# Side-chain replacements in a minibinder against a Streptomyces protein

The target was a Streptomyces protein containing a nucleoside 2-deoxyribosyltransferase domain, and the sequence used may cover only that domain.

Target sequence: MRYVEAPEEFTGPGLCLFLAGGISDCPDWQKTTTAALDDLDVTVFNPRRNHFPVHAPNAEAAQVAWEYSHLRRADLVMFWFPDSPSSHQPIALYELGMAAASQATDLIVGADLGYVRRTNVVAQLEHACPGLHVHATFADTIASCRTAIRTAR

Starting binder, a 67-residue miniprotein: NDIIDEIEAEPDLEAAIELAQEELVKVQRAFEAAGEDDPEKQQELDDLGGQLYIKLLQLRRERRRQQ

Folding the sequences together gives this model.
Amino acid sequence: MRYVEAPEEFTGPGLCLFLAGGISDCPDWQKTTTAALDDLDVTVFNPRRNHFPVHAPNAEAAQVAWEYSHLRRADLVMFWFPDSPSSHQPIALYELGMAAASQATDLIVGADLGYVRRTNVVAQLEHACPGLHVHATFADTIASCRTAIRTAR
Amino acid sequence: NDIIDEIEAEPDLEAAIELAQEELVKVQRAFEAAGEDDPEKQQELDDLGGQLYIKLLQLRRERRRQQ
């Protein structure tokens, strides 16, 4: 597994996975996911930064640009919506809508049963991606993601 | 599973994709309807949904290769 964290750019070949989902006020499920994929031949894009530069001008615009280019490069996107009472995770919902409409990238989607917008996620994806399965647990979402990587050619 | 075998036996790629999609919609709806009140059913449907979805991804990858 190759690990690429924002703002590092990746221009290499191979299967690329983008980790989309809750960041602010959410558990660091991205770290757990990267550890669970360590044995696989995959490049993992993590938008969740260990160190955010508090004084960098245009940091949000740079982050959005990085996320956009790496979402477009990704062959597979894992979406996870943890249960976070303080956050509806609006950026993750927006990115899910964009990814679902493109039809160009394979999606693995999970949303905790306690996630306040789970019903909306399921209903929207029934229209945008008929047949996309939305997992209820993080463990099942990771397992599906591992299988999708192993069966990708 | 009988539905996975049926999808694999379908010789028309677009028809196989549509069959997988239709079944997954039913499975997802049944999964949401079962809820936390029936955890055994919920797990059975999540397992089936996951297996069907991986098959659907494989079919879609094959379609992209043919285009």

The site centred on a target loop running from Pro130 to Thr137. Around it lay a helical patch with Arg118, Val122 and Glu126, another running from Asp140 to Thr151, strand residues Asp106 to Ile108, and the loop residue Leu113. The binder met this surface mainly with its second and third helices.

Every structure here was computed, and every statement about binding was inferred from those models without any measurement. Each mutant carried one replacement and was compared with the working design, the best sequence found up to that point.

## Helix 3 near target Asp140

D46Q left predicted affinity about the same. The binder's Asp46 had hydrogen-bonded to target His133 and His135, but it also sat near the like charge of Asp140. Glutamine removed that charge and lost the bonds, only grazing the surface. The benefit and the cost may have cancelled, and aspartate stayed.

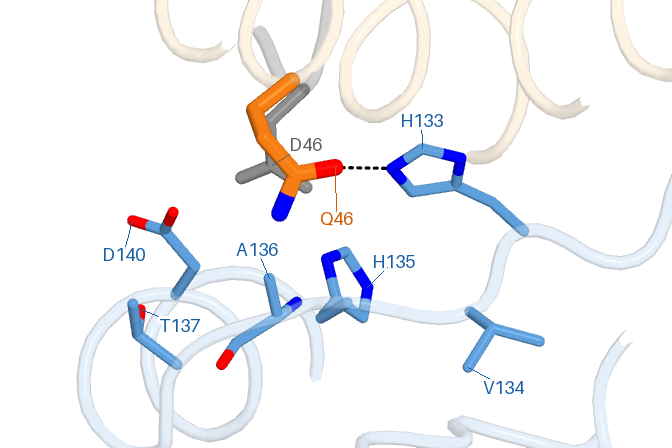
D46Q beside target His133, His135 and Asp140, with the old side chain gray, the new one orange and target residues blue, as in all the close-ups. Here and below, any dashes link polar atoms that lie close in one sampled model; only those that persist from model to model count as bonds in the text.

Q43R also made no appreciable difference to predicted affinity and was set aside. Binder Gln43 had only brushed target Asp140. An arginine might have paired with that acid, but it found no stable partner, and binder Arg61 lost its hydrogen bond to the backbone of target Thr151. Placing an opposite charge nearby did not guarantee a salt bridge.

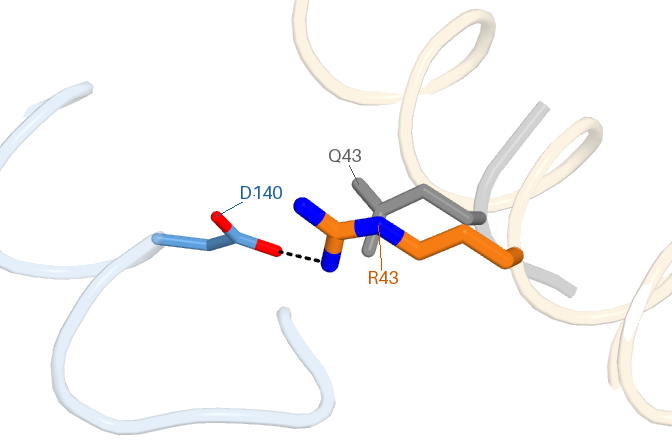
Q43R shown with target Asp140.

## The binder loop facing target Leu113

With E36N, predicted affinity held steady. Glu36, in the loop between the binder's second and third helices, had rested against target Leu113. The shorter asparagine hardly reached it, which suggested that this contact was worth little.

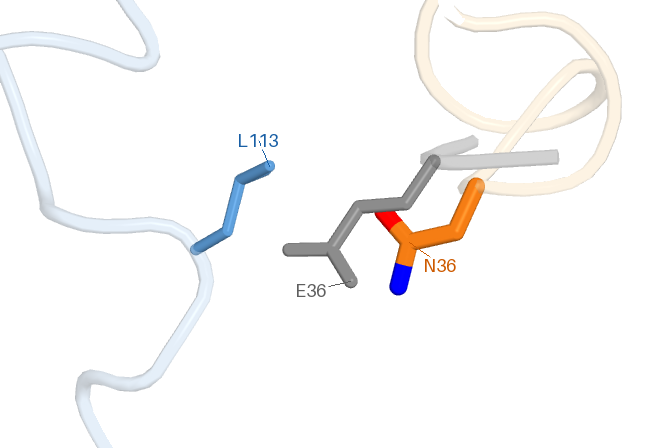
E36N shown with target Leu113.

E36D was similarly neutral in the predictions. Aspartate kept the negative charge but was one carbon shorter than glutamate, and it made no lasting contact with the target. Even letting go of Leu113 carried no evident cost.

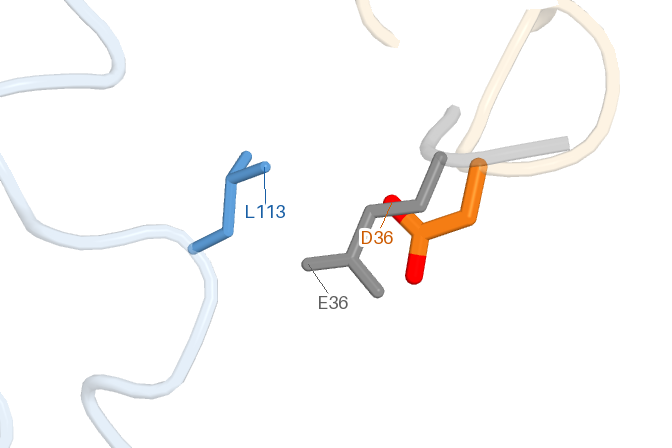
E36D and the target's Leu113.

Nor did E36Y shift predicted affinity. Tyrosine lay against target Leu113 as glutamate had, while binder Arg61 lost its hydrogen bond to the backbone of target Ala148. An aromatic ring offered no net advantage here, so the starting sequence remained the working design.

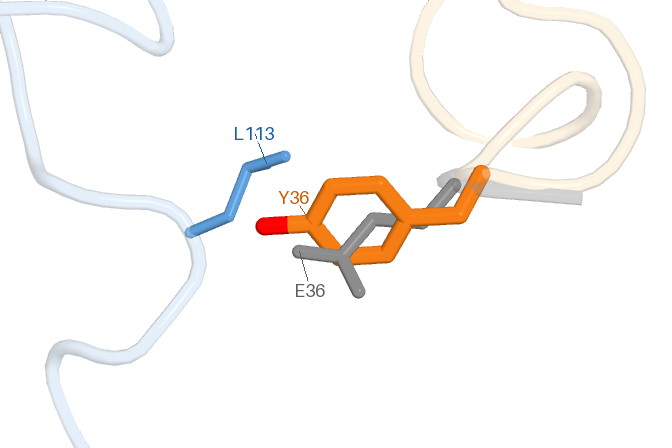
E36Y next to target Leu113.

## The far end of helix 3

R61W raised predicted affinity. Binder Arg61 had formed a salt bridge with target Asp106, hydrogen-bonded to Thr151 and the Ala148 backbone, and leaned on Ala152. Tryptophan kept a hydrogen bond to Asp106 and packed against Ala148, Thr151 and Ala152. Elsewhere, binder Asp46 gained a hydrogen bond to the target's Ala136 backbone, Leu57 reached Ile108, and Gln58 bonded to Thr151.

The indole ring probably suited this spot because it could cover small side chains with a broad, rigid surface while still offering an NH to the acid. This mutant became the working design.

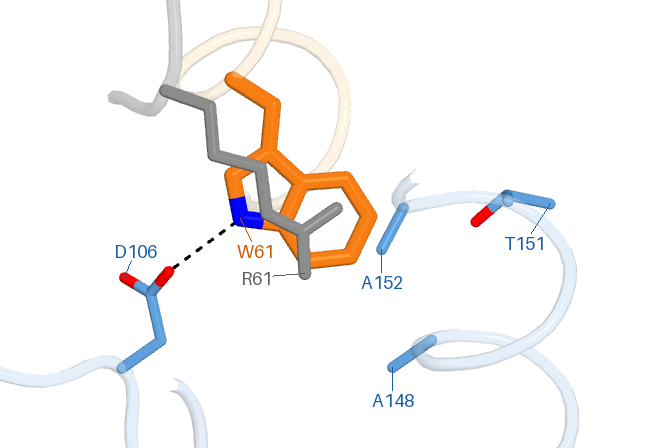
R61W among target Asp106, Ala148, Thr151 and Ala152.

## Helix 2 along target Glu126 and the central loop

Predicted affinity fell with R29E. Binder Arg29 had made a salt bridge with target Glu126, whereas glutamate had no steady partner and brought a negative charge toward an acid. A new hydrogen bond from binder Gln21 to the backbone of target Pro130 apparently could not make up for this, and arginine was retained.

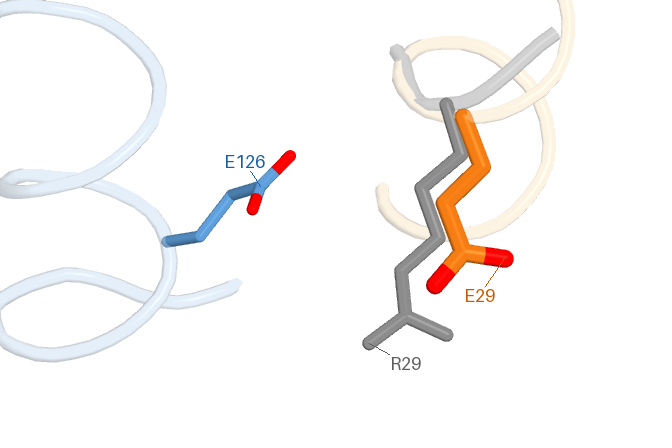
R29E opposite target Glu126.

Q28Y caused a large fall in predicted affinity and was rejected. Binder Gln28 had packed against target Val122 and hydrogen-bonded to His133 and the backbone of Val134. Tyrosine lay against Val122 and Glu126 but made neither bond. The binder also lost the Arg29 salt bridge, the contact of Val25 with target Pro130, and that of Phe31 with Leu113. The bulky ring seemed both to remove a polar anchor and to unsettle its neighbours along the helix.

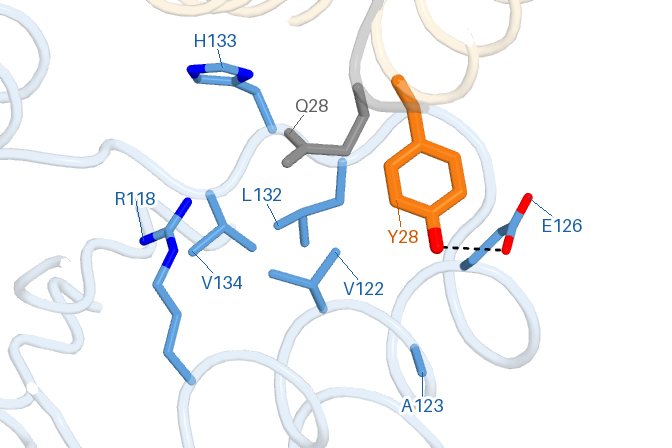
Q28Y with target Val122, Glu126, His133 and Val134 among the surrounding residues.

L24S brought a rise in predicted affinity. Binder Leu24 had simply rested on target Gly131. Serine stayed in contact and added a hydrogen bond to the glycine's backbone. Binder Gln28 and Phe31 now packed against target His133 and gave up Val122 and Leu113, respectively, while Tyr53 lost touch with Ile108.

Glycine leaves its backbone exposed, so a small polar partner may have let the helix settle more comfortably on the loop. The working design now carried R61W+L24S.

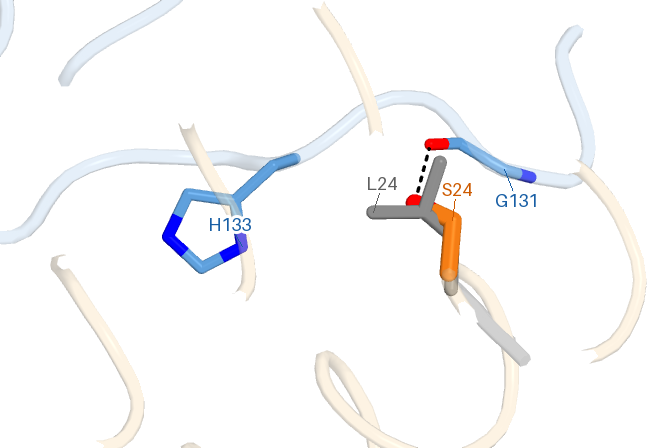
L24S beside target Gly131 and His133.

## The middle of helix 3

G50H lowered predicted affinity. Binder Gly50 had made only glancing contact with target His133, His135 and Ser144. Histidine packed against His135 and Ser144 and hydrogen-bonded to the latter. However, binder Ile54 lost its contact with Ser144, and Tyr53 exchanged target Leu107 for Ile108. The added side chain may have crowded a place where the helix needed to lie close, and glycine was kept.

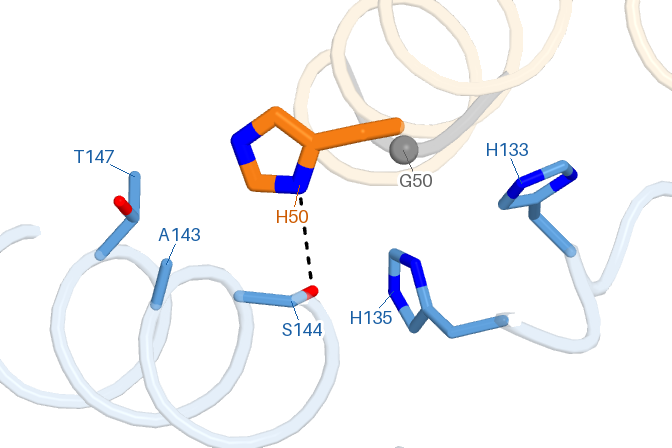
G50H near target His133, His135, Ser144 and Thr147.

After D47H, predicted affinity was essentially unchanged. Binder Asp47 had been near the like charge of target Asp140. Histidine removed that pairing but made no consistent contact, and binder Phe31 slipped off target His133. Relieving the apparent repulsion gave no net benefit, so the replacement was dropped.

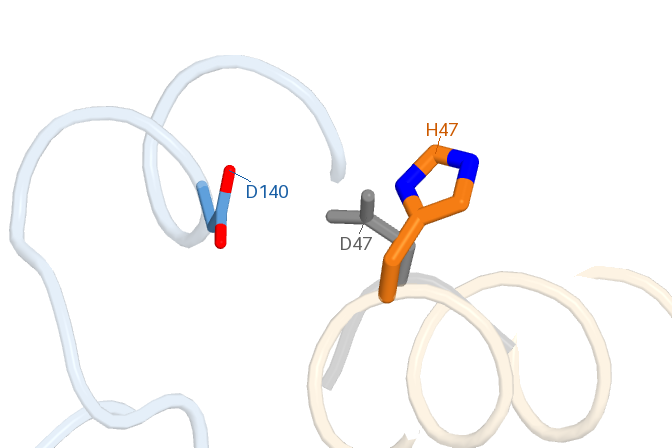
D47H shown with target Asp140.

Predicted affinity rose with Y53W. Binder Tyr53 had hydrogen-bonded to the backbone of target Leu107 and packed against Leu107, Gly131, Leu132 and His133. Tryptophan preserved the backbone bond, with its packing confined to Gly131 and Leu132. Binder Ile54 gained contact with target Ile108, and Val25 with Gly131. Gln21 traded packing on Pro130 for a hydrogen bond to its backbone, while Ser24 lost its bond to Gly131.

The new ring touched less of the site than the old, so the gain may have come from a better fit of the surrounding residues. The working design became R61W+L24S+Y53W.

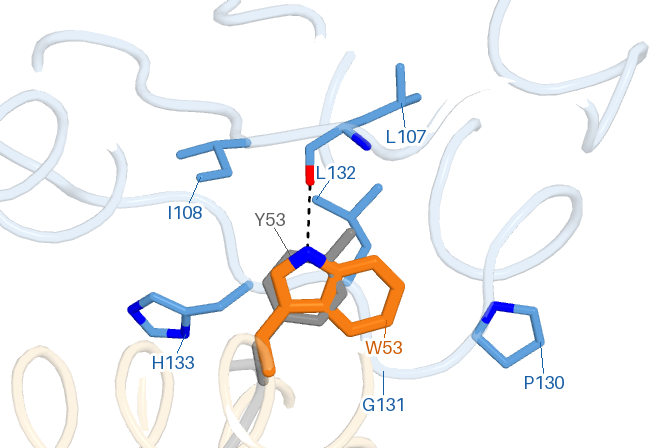
Y53W amid target Leu107, Ile108, Gly131, Leu132 and His133.

L57Y sent predicted affinity down sharply. Binder Leu57 had packed against target Asp106, and tyrosine extended that contact to Leu76, Ala148 and Thr151. Across the interface, binder Val25 lost target Gly131, Phe31 lost His133, and Gln21 went from bonding with Pro130 to merely resting on it. Ser24 recovered its hydrogen bond and Gln28 its contact with target Val122.

One helical turn from both Trp53 and Trp61, another large ring may have been too much to accommodate without shifting the binder. Leucine stayed.

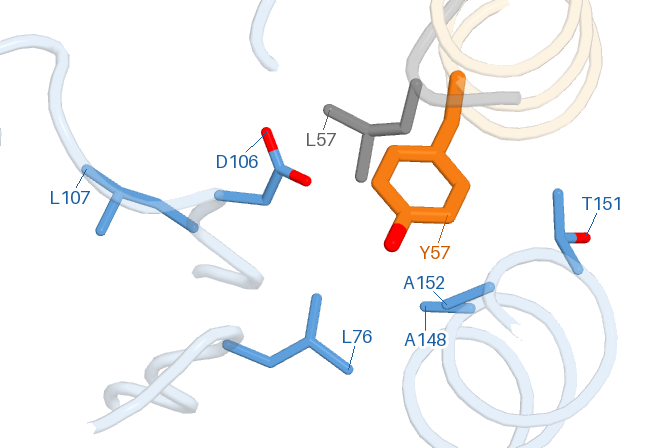
L57Y with target Leu76, Asp106, Ala148 and Thr151.

## Around the rim of the interface

E36L had no real effect on predicted affinity and was not adopted. Leucine might seem a natural partner for target Leu113, but it made only slight contact where binder Glu36 had packed. Polar, acidic, aromatic and aliphatic replacements had all behaved alike at this loop position.

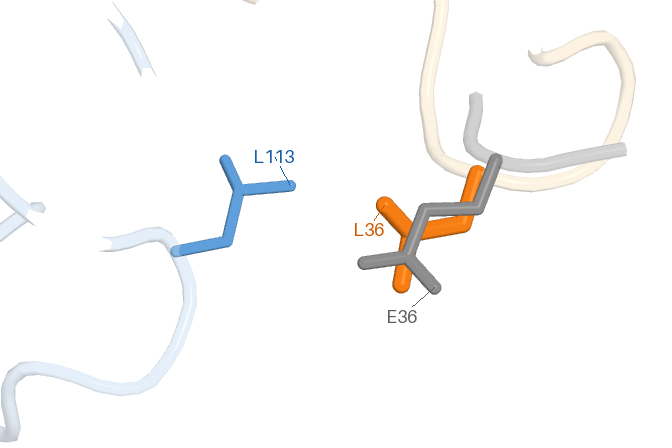
E36L facing target Leu113.

V25I left predicted affinity where it was. Isoleucine covered target Pro130 and Gly131 just as binder Val25 had, while Glu36 lost contact with target Leu113. The extra carbon fitted but found no new partner, and valine remained.

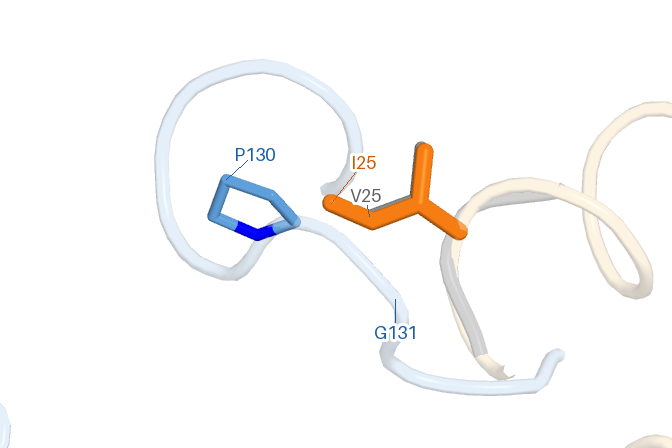
V25I over target Pro130 and Gly131.

Predicted affinity barely moved with Q58S. Binder Gln58 had packed against target Thr151 and hydrogen-bonded to it, but serine scarcely reached that residue. Binder Asp46 gained packing with target His135, and Ile54 lost Ile108. The bond to Thr151 appeared dispensable, although without a gain the working design kept glutamine.

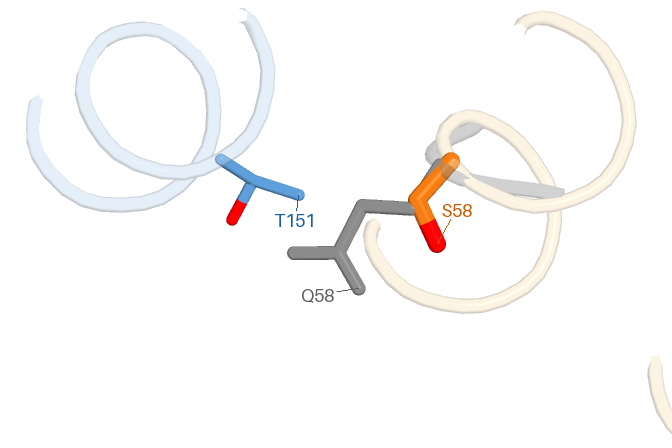
Q58S beside target Thr151.

With Q21I, predicted affinity fell. Binder Gln21 had hydrogen-bonded to the backbone of target Pro130, whereas isoleucine could only pack against the proline. Binder Val25, Ile54 and Gln58 also lost packing with target Gly131, Ile108 and Thr151, respectively. The polar link may have helped hold the binder in register, and glutamine was retained.

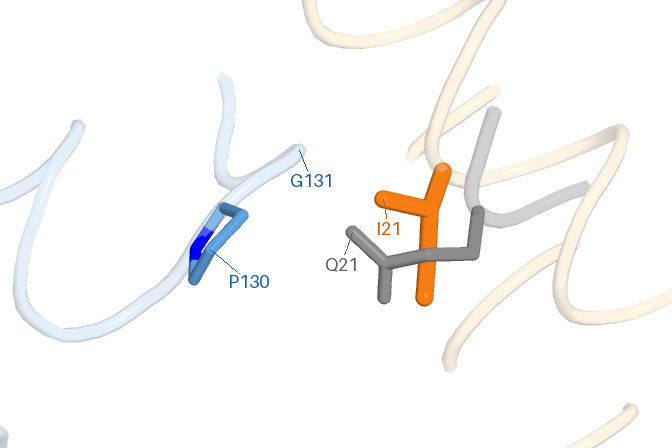
Q21I next to target Pro130 and Gly131.

K55R produced no meaningful change in predicted affinity and was not carried forward. Neither lysine nor arginine at this helix 3 position engaged the target steadily, consistent with a neutral exchange of one positive side chain for another.

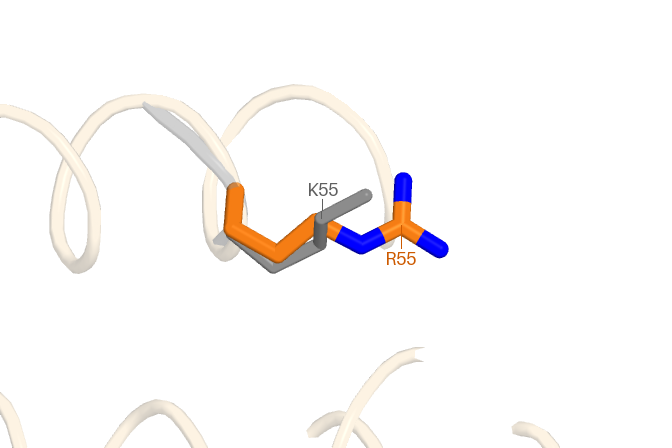
K55R, with no target residue close enough to be drawn.

## The resulting interface

The best design overall was L24S+Y53W+R61W. Its predicted affinity was far higher than that of the starting binder, and its interface was modelled with confidence.

Final sequence: NDIIDEIEAEPDLEAAIELAQEESVKVQRAFEAAGEDDPEKQQELDDLGGQLWIKLLQLRWERRRQQ

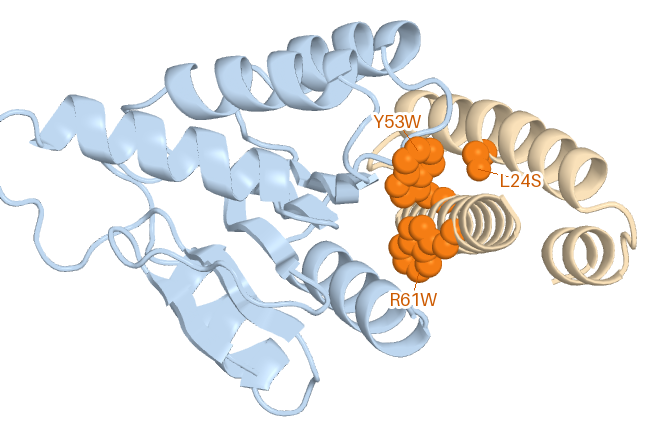
The whole final complex, with the target pale blue, the binder pale orange and the side chains that differ from the start as orange spheres.

## What this target wants from a binder

On helix 3, the predictions favored tryptophan at binder positions 53 and 61, each combining packing with a hydrogen bond. Trp53 lay on target Gly131 and Leu132 and bonded to the Leu107 backbone, while Trp61 covered Ala148 and Ala152 and bonded to Asp106. Leucine was preferred to tyrosine between them at 57, and glycine to histidine at 50.

On helix 2, they favored glutamine at 21 for the target's Pro130 backbone, glutamine at 28 for His133 and Val134, and arginine at 29 opposite Glu126. Serine was preferred to leucine at 24, perhaps for its small size, since its hydrogen bond to Gly131 did not persist. Valine and isoleucine served equally at 25. The salt bridges from binder Glu32 to target Arg118 and from Arg64 to Asp106 were present at both start and finish, but were never tested.

Binder positions 36, 43, 46, 47, 55 and 58 tolerated the replacements tried without any predicted gain. The changes to avoid, according to the models, were an acid at 29, a nonpolar side chain like isoleucine at 21, and bulky rings at 28, 50 or 57, even where those rings touched more of the target.